# Side-chain replacements in a nanobody against a PilZ domain-containing protein

A surface made largely of small, nonpolar side chains offers a binder few charges to pair with, so recognition must draw on shape and the available hydrogen-bonding groups. A site on a PilZ domain-containing protein from Ideonella posed this problem, with alanine-rich strands bordered by loops and a helix.

Target sequence: MFAASFNNRRILKSVATVTIGEQSVEVHALEVDPSGIALIATFNPPVGTEMEVAFALVRAGRPAVALRLRTRVTHAILSRTYNGFRLNCSFIDPDPASLRALQQFMH

Starting nanobody: QVQLQESGGGLVQAGGSLRLSCAASGRTSSILVMGWFRQAPGKEREFVATILGPGDKTYYTDSVKGRFTISRDNAKNTVYLQMNSLKPDDTAVYYCAADTGSINNVYNPDEYAYWGQGTQVTVSS

Computed backbone of the complex, before any changes:
Amino acid sequence: MFAASFNNRRILKSVATVTIGEQSVEVHALEVDPSGIALIATFNPPVGTEMEVAFALVRAGRPAVALRLRTRVTHAILSRTYNGFRLNCSFIDPDPASLRALQQFMH
Amino acid sequence: QVQLQESGGGLVQAGGSLRLSCAASGRTSSILVMGWFRQAPGKEREFVATILGPGDKTYYTDSVKGRFTISRDNAKNTVYLQMNSLKPDDTAVYYCAADTGSINNVYNPDEYAYWGQGTQVTVSS
């Protein structure tokens, strides 16, 4: 369960912003699909933690998309490769426009 | 709510430079994107430049690439547009825009919820 399946996920390799309450922290976004996003963070939140994630979808030949979505941490594990914690986060009730943007980003 | 205040417009000769500023106030921690649009007389408002919150990724319309630079000072919640090598075709009212929610097309003015009042830039030949 720790290693996310990459079959239907796209690699982001970008900065994202996580917000918990009034505090915001930059993290590294690894990959995304319509159901969730994987992050590298310097903190290890409990499973079930709700966080708002802001990130961009950028592809050549398409307008840039900026998304801000609520998420819940579903899995967190120490990653020596990234020298941090890998967080798998599920999107909570994404709005239809954001969901369409994610689906289009996947093709 | 987010409020935007532009400054720095004015009259300048062709080839000159201006720096526009857009100060954001209110719920600024929720801003996801800030950018600049412009509207010349008799024309539709057009995209100039934008900067995304995450990673400070920047985008420019083709006609300003290499001449204009958008930047952000996070501590001041202020976005700047440095405009160099100005041409008469750059004459327009420049508007600062921002949004706090998801945006499917950062180039589209219709997706931005918050706007400043505009600042006039006039480039004489």

Residues are numbered sequentially along each chain, without an antibody numbering scheme. However plausible, the structures and binding effects described here were computed, not measured. Each step began from the best design so far.

## Step 1: p.Leu32Val

Binder Leu32, in CDR1, lay against target Ala66 and Leu67. Predicted affinity fell sharply when it became valine, and leucine stayed. No reliable complex emerged; the shorter, β-branched side chain may have fitted the strand poorly.

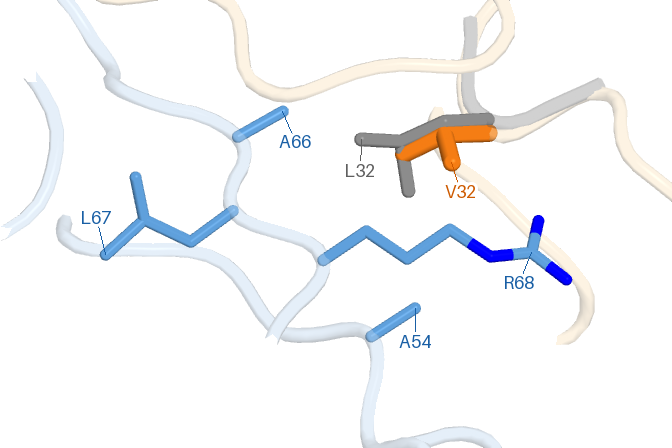
The p.Leu32Val replacement, with the old side chain gray, the new one orange, and target Ala54, Ala66, Leu67 and Arg68 blue. Each close-up shows one of several predicted models, with close polar atoms joined by dashes; only those that persist from model to model count as bonds in the text.

## Step 2: p.Asn104Tyr

In the binder's CDR3, Asn104 touched only target Ala97. Tyrosine was expected to enhance affinity and was kept. It met target Leu67, Ala97, Ser98 and Ala101 and hydrogen-bonded to Asp95 and Ser98. Bridging strand and helix probably outweighed binder Leu32's lost contact with Leu67.

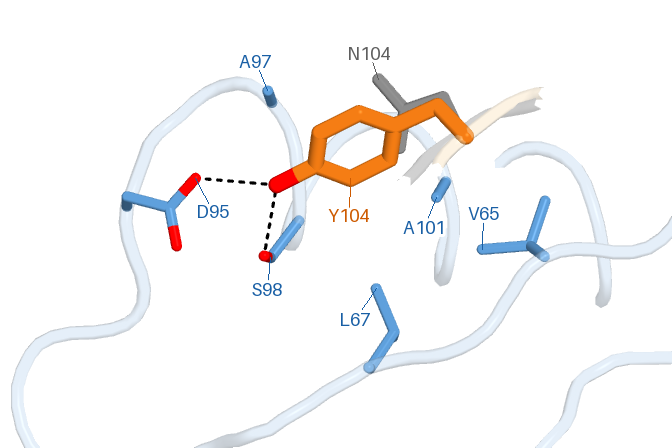
The p.Asn104Tyr replacement beside target Leu67, Asp95, Ala97, Ser98 and Ala101.

## Step 3: p.Ile103Val and p.Tyr107Glu

Binder Ile103 paired backbone to backbone with target Ala66, while binder Tyr107 rested on target Pro63. Predicted affinity rose with the two replacements, and both were carried forward. Those interactions persisted, and binder Tyr104 lost target Ala101, so the contacts did not explain the gain.

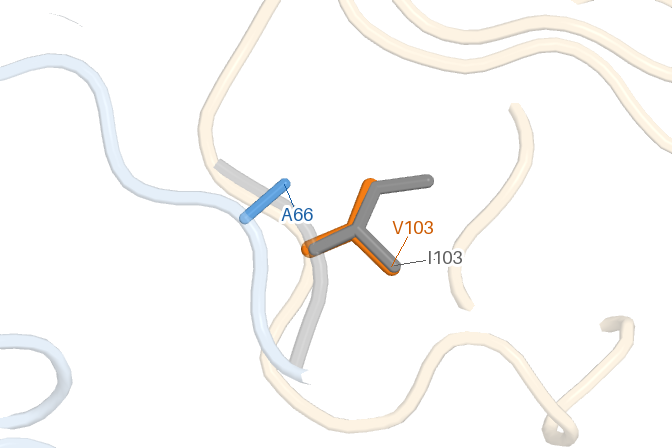
The p.Ile103Val replacement beside target Ala66.

## Step 4: p.Ser102Arg

Binder Ser102 touched target Leu67 and hydrogen-bonded to the backbone of Arg68. Arginine was expected to reduce affinity greatly and was rejected. The variant could not be placed with confidence, perhaps because so long a side chain lacked room.

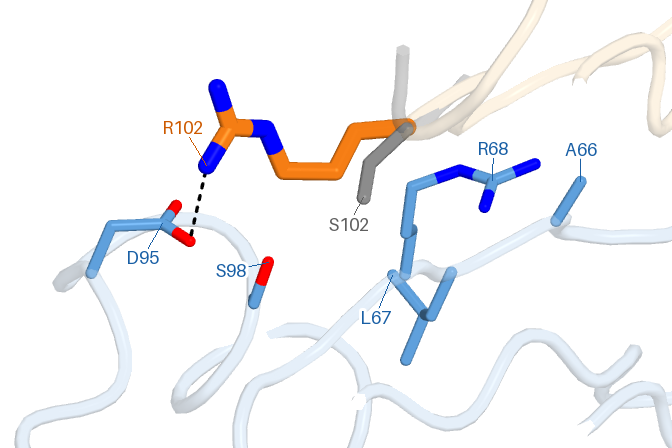
The p.Ser102Arg replacement near target Leu67, Arg68 and Ser98.

## Step 5: p.Val33Pro and p.Asn105Asp

Binder Val33, in CDR1, had no lasting target contact, whereas Asn105 leaned on target Pro63. Together the replacements were expected to hurt badly, and neither was kept. The bound arrangement became uncertain. Proline might have distorted CDR1, although this step could not separate the two effects.

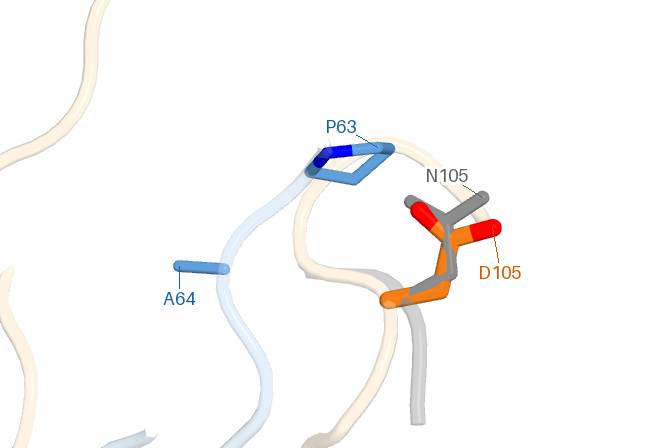
The p.Asn105Asp replacement, overlaid on the earlier design's pose, near target Pro63 and Ala64.

## Step 6: p.Val33Pro, p.Pro54Ile and p.Asn105Asp

The same pair was combined with isoleucine in place of CDR2 Pro54, which touched target Ala16 and Ala54. Predicted affinity fell far below that of the best design so far, and the set was discarded. Again no dependable complex appeared, suggesting that isoleucine could not offset the pair.

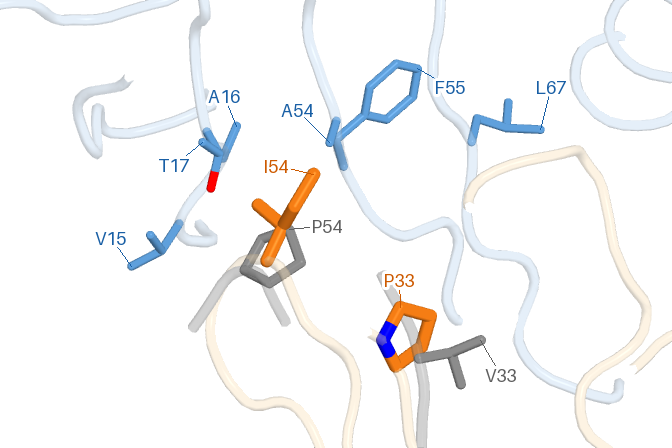
The p.Pro54Ile and p.Val33Pro replacements, overlaid on the earlier pose, with target Ala16, Ala54 and Leu67.

## Step 7: p.Gly55Val and p.Thr100Gln

Binder Gly55 grazed target Val15 and Glu26, and the backbone of binder Thr100 hydrogen-bonded to target Arg68. The replacements were expected to reduce affinity and were dropped. Gln100 preserved the bond, Val55 reached target Ala56, and binder Leu52 gained target Ala64 and Ala66. However, binder Asn105 and Glu107 left target Pro63, and Val106 lost its backbone bond to target Ala64. Closer CDR2 packing apparently came at the expense of CDR3.

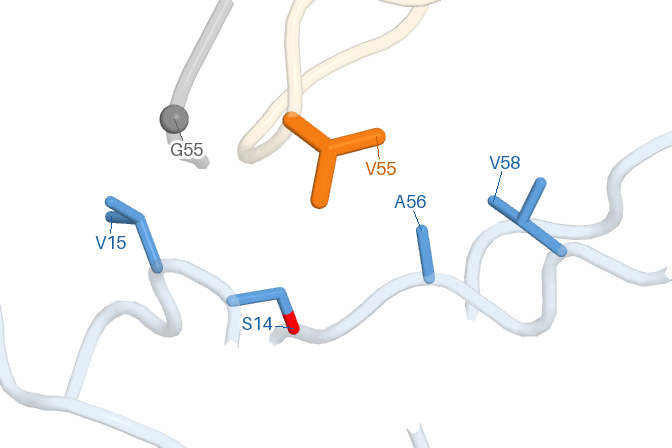
The p.Gly55Val replacement near target Val15, Ala56 and Val58.

## Step 8: p.Gly53Phe, p.Asp99Glu and p.Glu111Asp

Binder Gly53 in CDR2, and Asp99 and Glu111 in CDR3, made no persistent target contacts. Replacing all three raised predicted affinity, giving a new best design so far. The new residues made none either; an effect on loop shape was possible, but no single replacement could be credited.

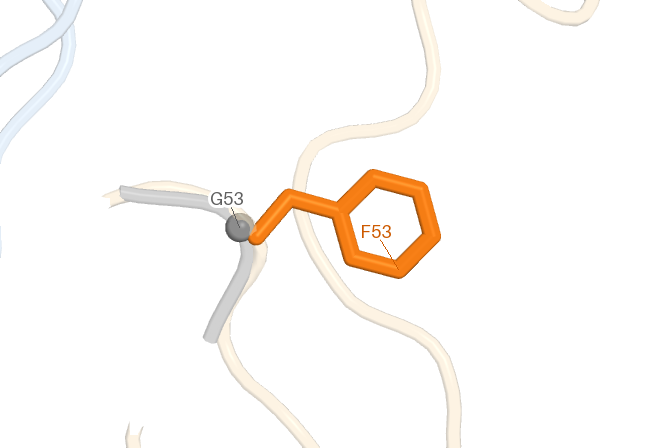
The p.Gly53Phe replacement, with no target residue near enough to draw.

## Step 9: p.Pro54Ile, p.Val103Ile and p.Asn105Asp

Binder Pro54 and Asn105 touched target Ala54 and Pro63, respectively, while Val103 paired with the target backbone at Ala66. Predicted affinity was about the same after these replacements, which were not adopted. Ile54 added target Phe55 and Ala56, Ile103 added packing against Ala66, and Asp105 retained Pro63, while binder Tyr59 lost target Val58. The extra packing seemingly brought no net benefit.

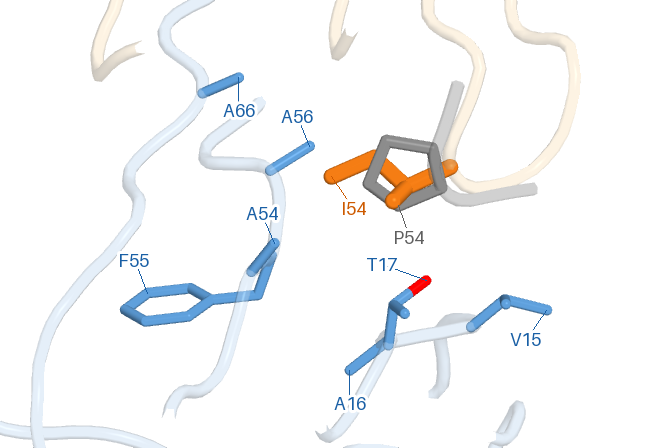
The p.Pro54Ile replacement beside target Ala54, Phe55 and Ala56.

## Step 10: p.Leu32Arg

Binder Leu32 now rested on target Ala66 alone. With arginine, predicted affinity fell steeply, so leucine remained. Arg32 lay against target Ala54 and Arg68 instead, and binder Pro54 shifted from target Ala54 to Val15. Alongside the valine result, this suggested a need for both leucine's reach and its nonpolar character.

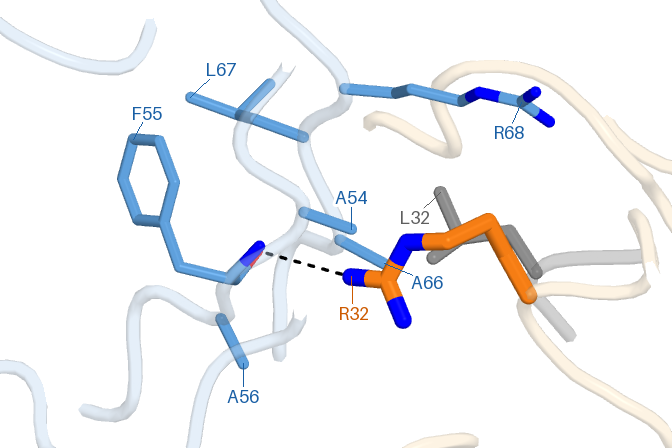
The p.Leu32Arg replacement among target Ala54, Ala66 and Arg68.

## Step 11: p.Asn105Asp

Binder Asn105, against target Pro63, was next replaced on its own. Aspartate was expected neither to help nor to hurt, and asparagine stayed. The Pro63 contact survived. Although seen in a later design, this tolerance pointed to p.Val33Pro as the likely liability in steps 5 and 6.

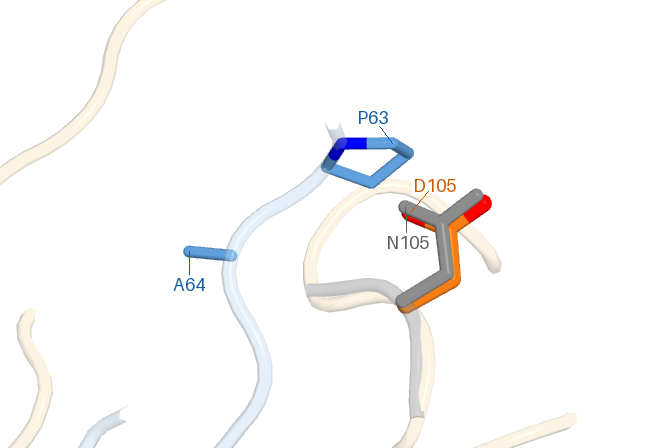
The p.Asn105Asp replacement beside target Pro63 and Ala64.

## Step 12: p.Val106Asp

Binder Val106 sat against target Ala64, their backbones hydrogen-bonded. Aspartate left predicted affinity essentially unchanged and was not retained. It kept both interactions and added a bond to the Ala64 backbone, while binder Leu52 also reached Ala64. Backbone pairing probably mattered more here than side-chain identity.

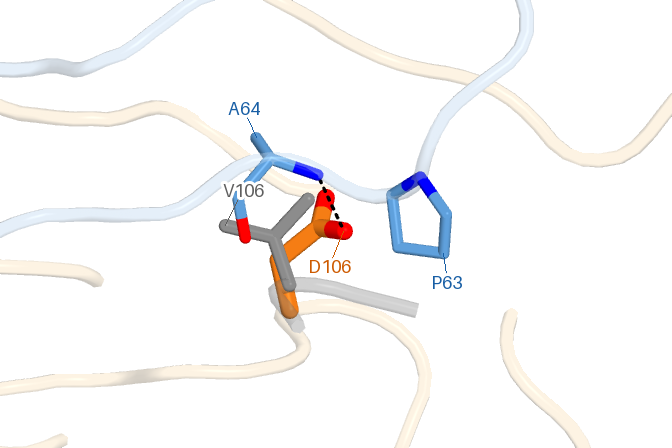
The p.Val106Asp replacement beside target Pro63 and Ala64.

## Step 13: p.Tyr104Lys

Binder Tyr104 covered target Leu67, Ala97 and Ser98, with hydrogen bonds to Asp95 and Ser98. Lysine was expected to hurt severely and was rejected. Only the Ala97 contact remained, presumably because a flexible, charged chain could not supply the ring's broad surface.

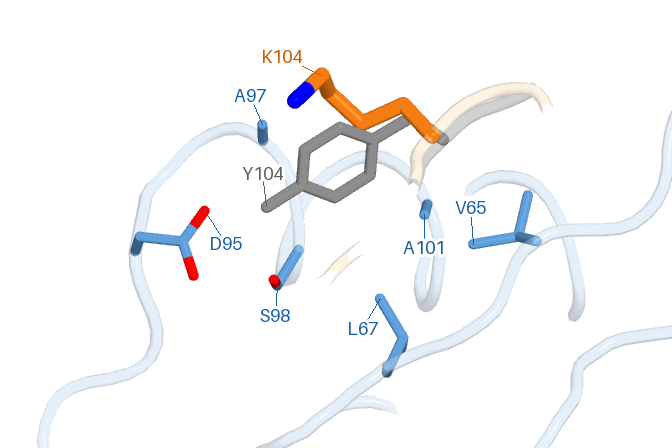
The p.Tyr104Lys replacement near target Leu67, Asp95, Ala97 and Ser98.

## Step 14: p.Ser102Gly

Binder Ser102 still touched target Leu67 and bonded to the Arg68 backbone. Predicted affinity fell with glycine, and serine was retained. Glycine lost both interactions and merely brushed target Ala66. Taken with the arginine result, this implied a preference for a small hydrogen-bonding side chain.

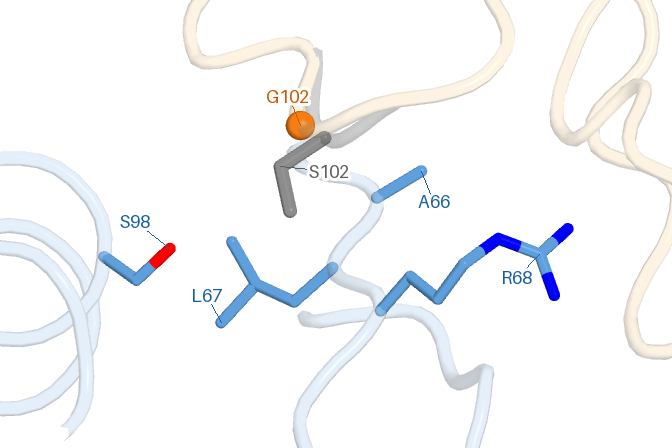
The p.Ser102Gly replacement near target Ala66, Leu67 and Arg68.

## Step 15: p.Ile31Glu

In CDR1, binder Ile31 made only glancing contact with target Arg68. Glutamate was expected to reduce affinity and was set aside. It remained just as marginal to Arg68 despite its opposite charge, leaving the loss unexplained by contacts.

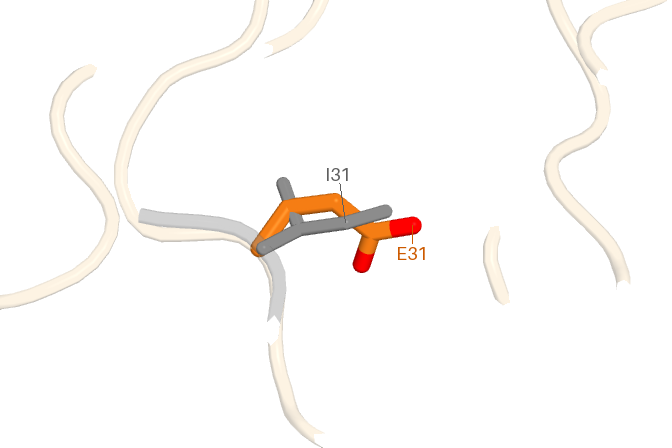
The p.Ile31Glu replacement, with no target residue close enough to show.

## Step 16: p.Tyr59Gly

Binder Tyr59, in CDR2, lay across target Val58 and Ala64. Glycine was expected to help and was carried forward. It had no stable target contact, but binder Leu52 gained Ala64. Removing the ring may have let the loop settle differently, although that same contact had appeared in steps 7 and 12 without a net gain.

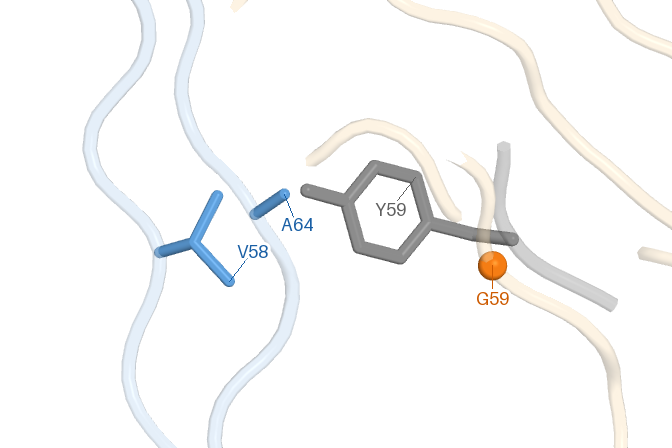
The p.Tyr59Gly replacement beside target Val58 and Ala64.

## Step 17: p.Lys57Val and p.Tyr104Phe

Binder Lys57 touched target Val58, while Tyr104 spanned strand and helix and bonded to target Asp95 and Ser98. Predicted affinity held roughly level, and neither replacement was kept. Val57 only skimmed target Ala56 and Val58. Phe104 lost the hydrogen bonds but preserved the packing and added target Ala101. The ring thus seemed more important than its hydroxyl, though the two replacements could have offset each other.

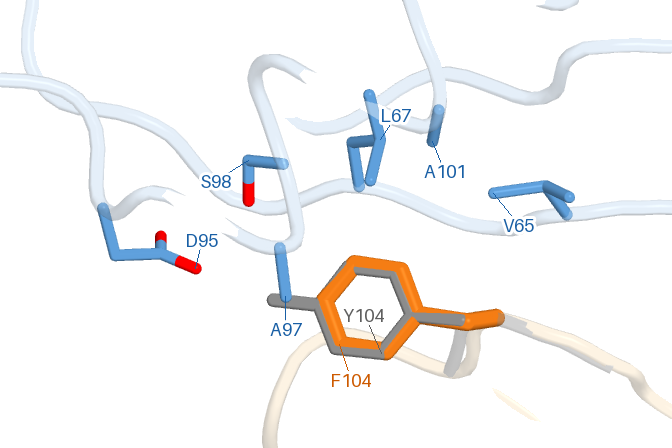
The p.Tyr104Phe replacement beside target Leu67, Ala97, Ser98 and Ala101.

## The final design and the preferences of the site

The best design overall combined p.Gly53Phe, p.Tyr59Gly, p.Asp99Glu, p.Ile103Val, p.Asn104Tyr, p.Tyr107Glu and p.Glu111Asp. Its predicted affinity was far above that of the starting nanobody, and its interface was modelled with confidence.

Final sequence: QVQLQESGGGLVQAGGSLRLSCAASGRTSSILVMGWFRQAPGKEREFVATILFPGDKTGYTDSVKGRFTISRDNAKNTVYLQMNSLKPDDTAVYYCAAETGSVYNVENPDDYAYWGQGTQVTVSS

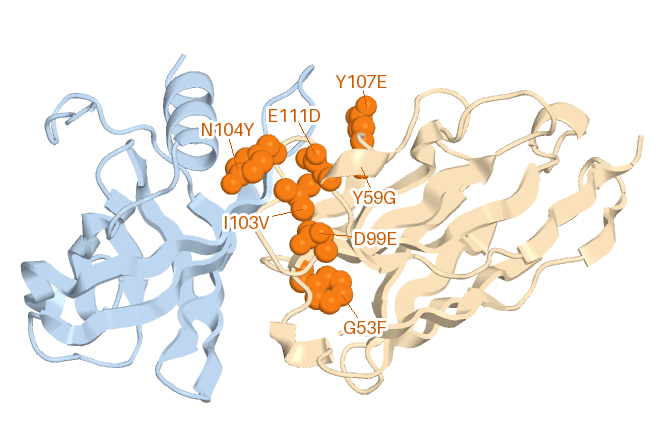
The final complex, with the target pale blue, the binder pale orange, and side chains differing from the start as orange spheres.

The predictions favored a binder that followed the target's strand through backbone hydrogen bonds, from binder positions 103 and 106 to target Ala66 and Ala64, and from Ser30 and Thr100 to target Arg68. The clearest side-chain preferences in the binder were an aromatic ring at 104, between target Leu67 and the helix, a small hydrogen-bonding residue at 102, and leucine at 32. Binder Leu52, Pro54 and Lys57 covered the neighboring nonpolar surface. Glycine was preferred to tyrosine at 59, and positions 105 and 106 tolerated aspartate.

The same predictions argued against valine or arginine at 32, arginine or glycine at 102, lysine at 104, glutamate at 31 and probably proline at 33. Added packing was not favored when it came with a loss of CDR3's backbone pairing.